# Side-chain swaps in a minibinder against RimM

The binder covers a largely loop-built surface of ribosome maturation factor RimM from Nitratiruptor sp., where aromatic and aliphatic side chains lie among acidic ones. The 67-residue minibinder runs its N-terminal loop along this surface and rests two helices on adjoining nonpolar patches.

Target sequence: MKKLTVARLGRTVGLHGDMKLHILTDFPEQFQKGSTFESDRGSLTIESVNPARGTVKFQGIDSVDEAKKYTNAYLYSDEETTKKSFPLGEDEYFWFDILGCDVFEEGKRLGKVVDIQRLPAGDYLLVETDKSFVDMKKAKSFLIPFLDMFIEDVHLDQKRIDTKGAQDILEAS

Starting binder: QAPGKDRARPRRFTEENAERIVDYLERNGDEPLLRAIKAELEKDGSQEAAARDRMIAAFEAAIQRLQ

Folding the sequences together gives this model.
């Protein structure tokens, strides 16, 4: 079962154990009263969430001194729970399913997705360039915008993404 | 490191997105990516012709400002 980081706990707020909740997931609806998360410092169960203030209160943590122990702790979910809890639309993909996909264009392997960067204009796939191109002195990595003009098909069962126009990005890099 | 996000979808390329992309890439001096997107736009028959021409012109202008 692979962990997914879903939040980071920040500074204490107020006198009764509230803390900043820095949401790191596209599924913030999981942060509700009664939800239990693993953390770096043990299991935590939410007592309340204040979206307007961006804060969370955990059961049994009722003072500044108690809450301070969790500053900068991360909260975790996992891939299996996420897939079961949050059905995706037909052309949506979990980041964890896209990571590690081979990238092919016109039958040629361009590389492997090693990261996804969320930039102001959208998501970009960071591709580690196939050794055959690096041996010809092409860039060791390049970005493919996650746009329908560059993404032909996504074959998750084969861990493969078929692209168009992406080789031009690599050649220009 | 765990990614910070859980889902993505290939975004439809629109004139609004194009403005944001041009601004971002120009500020970061990414001329190669500007040229690659312009080339794909020139081949993209799914775009309305006037909108496509405006988007192509915006990419070309940004490329020229970087040179």

All structures and binding effects here are computational predictions, not measurements. Each mutant is compared with the reference, the best design up to that point.

## 1. Position 32

The first swap is P to M at position 32, in helix 2, where proline touches target A172. The mutant is predicted to bind on par with the starting design, which remains the reference. Methionine also reaches target I169 and S173, without evident benefit.

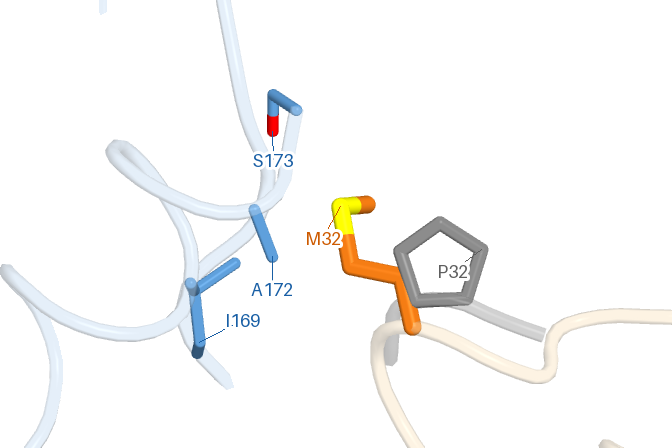
P to M at position 32, with the old side chain gray, the new one orange, and target I169, A172 and S173 blue. These views use one predicted model apiece and draw its polar contacts as dashes; some don't hold up in repeat predictions, and the text doesn't count them.

## 2. Positions 8 and 12

This mutant combines A to Q at position 8 with R to T at position 12. In the loop, alanine pairs with the target Y93 backbone and touches F146, while arginine grazes target D148. The complex is predicted to form less readily.

Glutamine spreads onto target W95, I116 and D123, threonine stays peripheral, and binder D6 loses target T25. The larger residue at position 8 may displace the loop, although neither swap is tested alone.

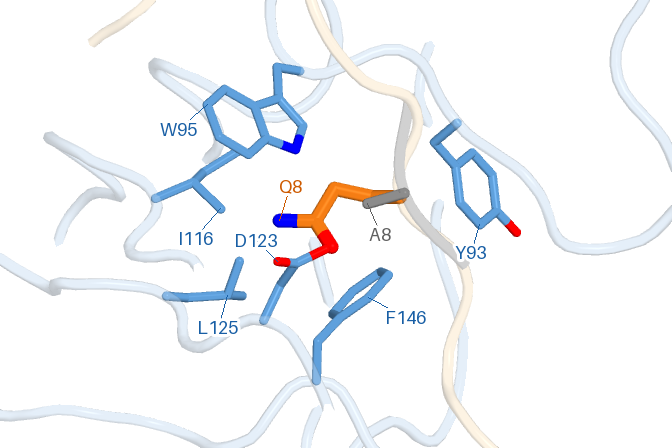
A to Q at position 8, with target Y93, W95, I116 and F146.

## 3. Positions 7, 33 and 36

The swaps are R to H at position 7, L to F at position 33 and A to F at position 36. The loop arginine lies against target D26, F27 and L88. Both helix 2 residues touch target I169, and leucine also meets Y124 and P145.

Together they yield a far looser predicted binder, with no reliable bound arrangement. Two phenylalanines may overcrowd the helix face, but histidine could also contribute.

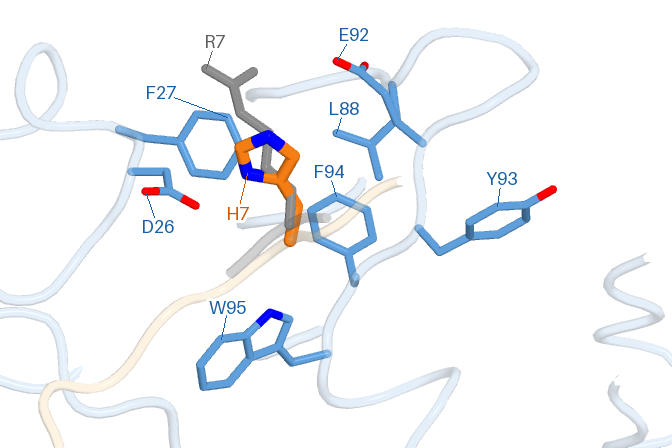
R to H at position 7, with target D26, F27, L88 and W95.

## 4. Position 40

E to Q at position 40 changes a helix 2 residue that touches target M149, F150 and G165, close to acidic D168. The binder is expected to grip slightly better and becomes the reference. Glutamine keeps the packing and hydrogen-bonds to the target M149 backbone. That bond and relief of charge repulsion plausibly explain the gain.

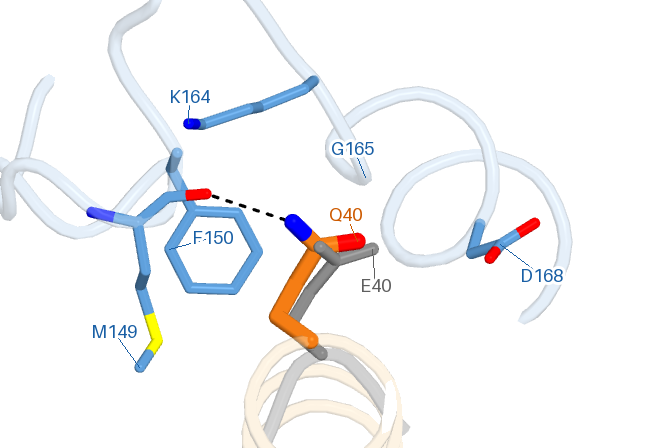
E to Q at position 40, with target M149, F150 and D168.

## 5. Positions 10 and 40

P to A at position 10 accompanies Q to R at position 40. The loop proline rests on target Y93, F146 and D148, and glutamine bonds to target M149. Against the reference, this mutant ranks lower for predicted binding.

Alanine gains a backbone bond to target D91 but packs against only F146. Arginine keeps the bond to target M149 while bringing positive charge near K164. Either reduced packing or repulsion could be responsible.

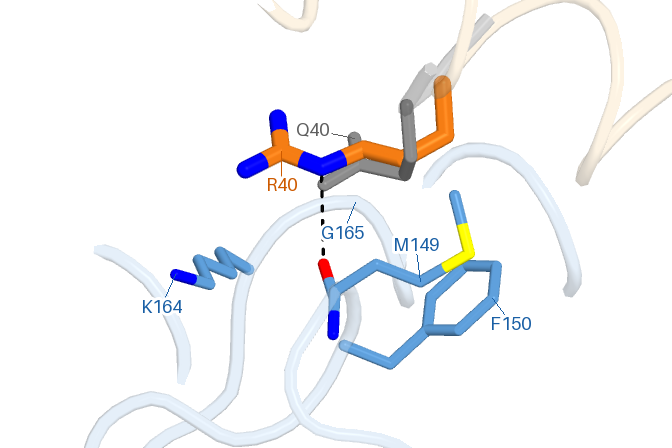
Q to R at position 40, with target M149, F150 and K164.

## 6. Positions 4 and 40

Here G to F at position 4 joins Q to F at position 40. The loop glycine skims target T5, L24 and T25, while glutamine sits against target M149, F150 and G165. Predicted binding is far looser, and the binder cannot be placed with confidence. Aromatic bulk may fit poorly at either site, and phenylalanine cannot supply glutamine's side-chain hydrogen bond.

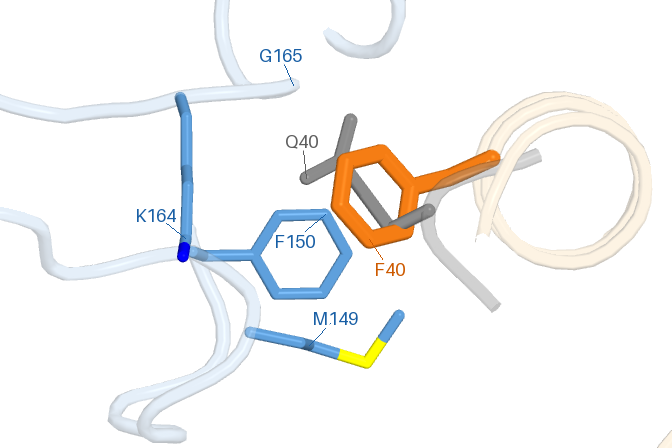
Q to F at position 40, with target M149, F150 and G165.

## 7. Position 6

D to L at position 6 replaces a loop aspartate that hydrogen-bonds to target T25, D26 and W95 and touches F27. The modelled complex forms less readily.

The binder shifts, and leucine settles against target W95, I98, I116, D123 and F146, while binder R7 leaves target F27 and L88. Aspartate's polar bonds probably hold the loop in register, a role that new nonpolar contacts do not replace.

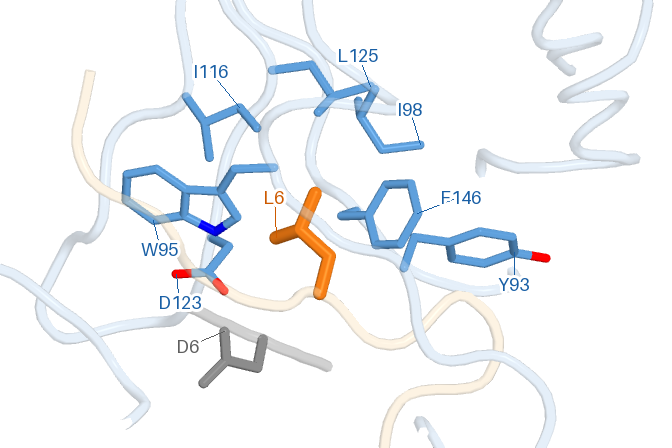
D to L at position 6, with target W95, I98 and F146 and the old binder overlaid on the new pose.

## 8. Position 5

The swap is K to W at position 5, where the loop lysine touches target W95 and the like-charged R118. It yields a looser predicted binder.

Tryptophan keeps both partners, and binder R7 gains salt bridges. However, binder R7, I21 and Y24 lose target L88, A121 and L119, respectively. Accommodating the large ring may disturb packing elsewhere.

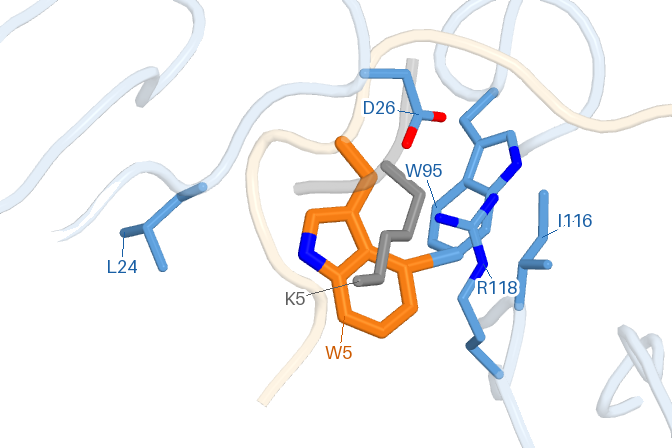
K to W at position 5, with target W95 and R118.

## 9. Positions 5 and 9

K to D at position 5 is paired with R to V at position 9. Lysine lies by target W95 and R118, and the loop arginine forms a salt bridge with target E92. The modelled grip is slightly better, so both swaps enter the reference.

Aspartate takes over binder D6's contacts with target T25 and F27, and valine touches target D91 and E92. Removing positive charge near target R118 may help, but the swaps' contributions cannot be separated.

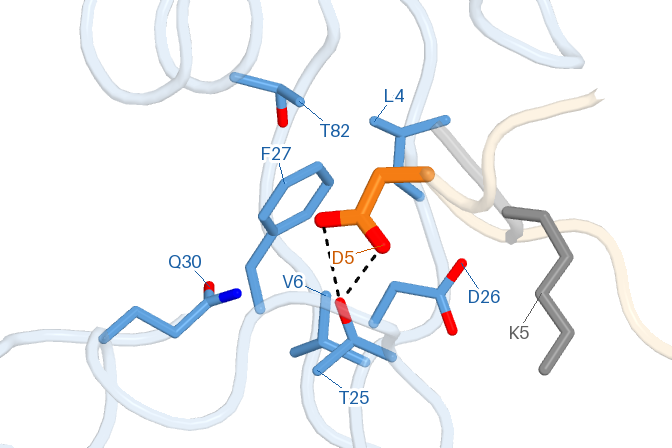
K to D at position 5, with target T25, D26 and F27 and the old binder overlaid on the new pose.

## 10. Positions 4, 5 and 9

This mutant carries G to R at position 4, D to K at position 5 and V to R at position 9. Glycine makes only glancing contacts, aspartate meets target T25 and F27, and valine meets target D91 and E92. Predicted binding ranks about equal to the reference, which stays.

In a shifted pose, binder R4 forms a salt bridge with target D26 but approaches target R118. Binder K5 touches target F27 and L88, binder R9 touches target D91, and binder D6 loses target W95. Gains and losses appear to cancel.

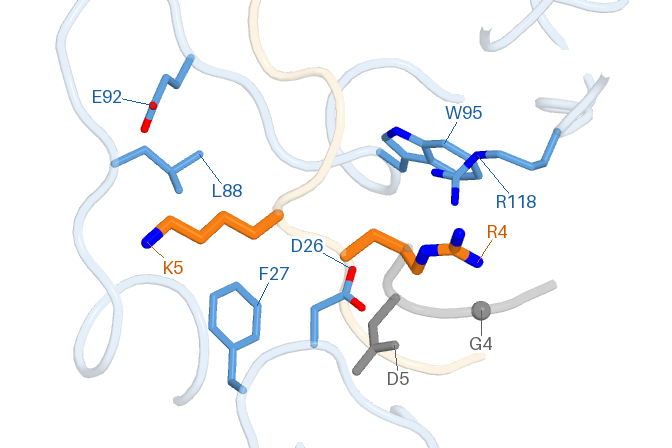
D to K at position 5 and G to R at position 4, with target D26, F27 and R118 and the old binder overlaid on the new pose.

## 11. Positions 5, 9 and 32

D to K at position 5 and V to R at position 9 now accompany P to I at position 32. Aspartate contacts target T25 and F27, valine target D91 and E92, and proline target A172. Predicted binding is tighter, and this mutant becomes the reference.

Lysine returns to target W95 and R118 and pairs with D26, arginine makes little contact, and isoleucine covers target I169 and A172. Only isoleucine distinguishes this sequence from mutant 4, so the gain over that design traces to position 32. Methionine also reaches target I169 in mutant 1, suggesting that isoleucine's branched shape matters, although the backgrounds differ.

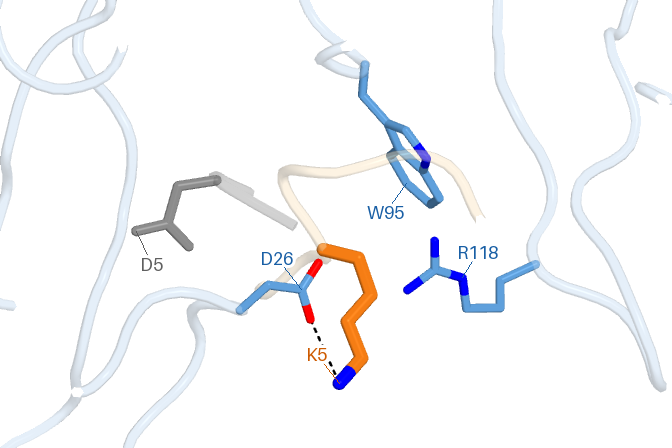
D to K at position 5, with target D26, W95 and R118 and the old binder overlaid on the new pose.

## 12. Position 11

R to E at position 11 reverses the charge of a loop residue that touches target L147 and pairs with the D148 backbone. The complex is predicted to form more readily, and the swap is kept.

Glutamate makes backbone bonds to target F146 and D148, and binder R7 and F13 each gain a backbone bond. The starting design has these bonds too, so the contacts do not clearly explain the preference.

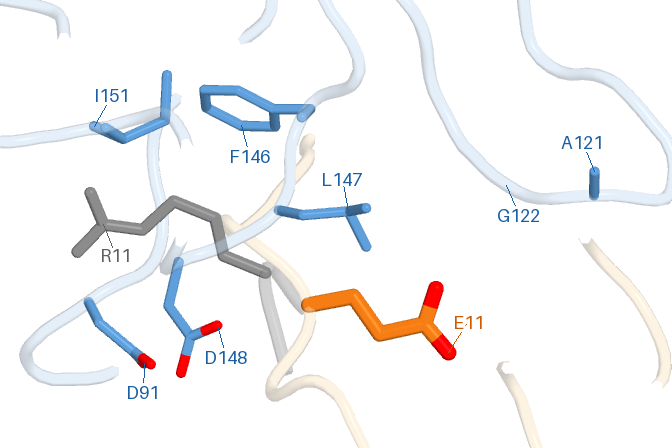
R to E at position 11, with target F146, L147 and D148.

## 13. Position 24

Y to L at position 24 alters a helix 1 residue lying on target L119, P120 and A121. It yields a roughly equivalent predicted binder and is not kept. Leucine exchanges target P120 for Y124, suggesting that this patch does not require a ring.

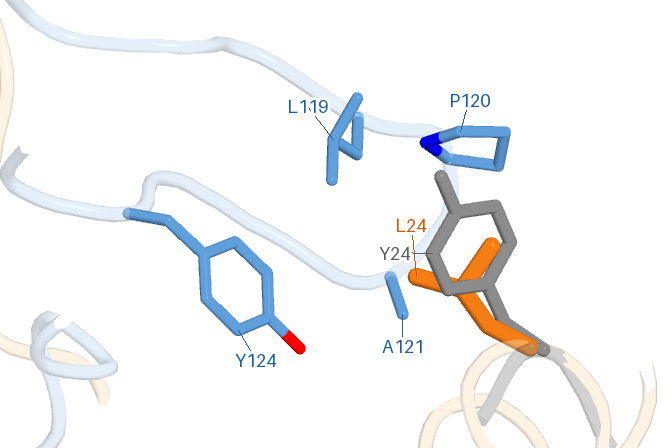
Y to L at position 24, with target L119, P120, A121 and Y124.

## 14. Position 13

F to K at position 13 replaces a loop residue that covers target L147 and M149 and bonds through its backbone to D148. The binder is expected to grip far worse. Lysine retains only target M149, and its flexible, charged chain is probably a poor cover for this nonpolar patch.

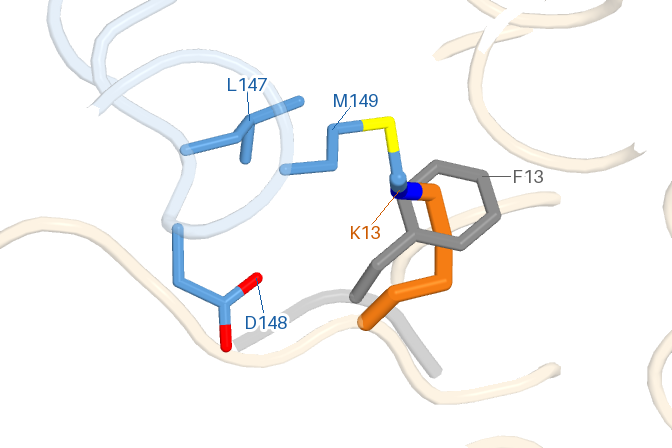
F to K at position 13, with target L147, D148 and M149.

## 15. Positions 7, 10 and 24

The swaps are R to I at position 7, P to Y at position 10 and Y to N at position 24. Arginine touches target F27 and L88, proline target Y93, F146 and I151, and tyrosine target L119 through A121. The mutant ranks about equally for predicted binding, leaving the reference unchanged.

Isoleucine preserves arginine's packing and backbone bonds, and the new tyrosine adds target D91, L147 and D148. Asparagine loses target L119, and binder F13 loses target L147. These changes may offset one another.

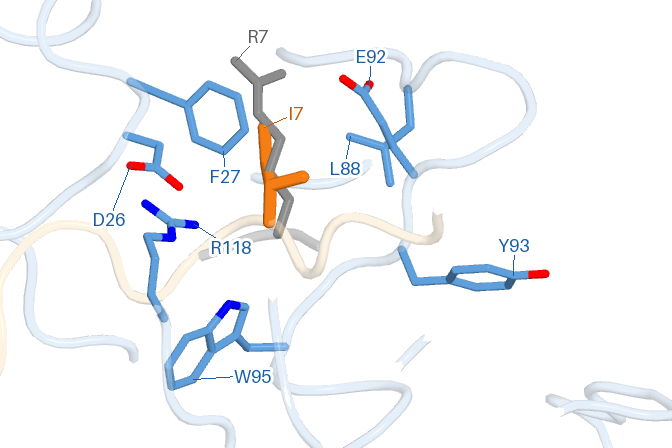
R to I at position 7, with target D26, F27, L88 and E92.

## The best design and what RimM favors

Mutant 12 is the best design, with far better predicted binding than the start. It carries R to E at position 11, P to I at position 32 and E to Q at position 40.

Final binder: QAPGKDRARPERFTEENAERIVDYLERNGDEILLRAIKAQLEKDGSQEAAARDRMIAAFEAAIQRLQ

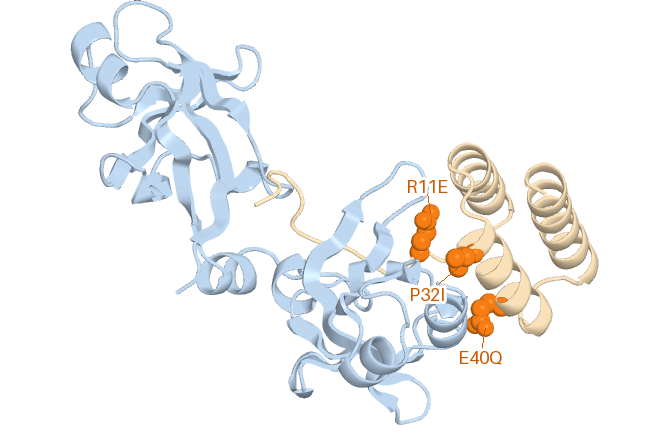
The final complex, with the target pale blue, the binder pale orange and side chains that differ from the start as orange spheres.

In the binder's loop, the predictions favor hydrogen-bonding D6, small A8 and glutamate at position 11, with F13 covering target L147 and M149. Binder positions 7 and 10 supply packing and tolerate isoleucine and tyrosine in the one combination examined. On helix 1, position 24 accepts tyrosine or leucine. On helix 2, the predictions favor branched I32 against target I169 and A172, and neutral, polar Q40 beside the target M149 backbone. Binder I21, L33, A36, I37 and L41 complete the nonpolar face, though none is tested alone.

The predictions disfavor tryptophan at binder position 5, leucine at 6 and especially lysine at 13. Combined swaps also argue, less conclusively, against glutamine at 8, alanine at 10, arginine at 40 and phenylalanine at 4, 33, 36 or 40.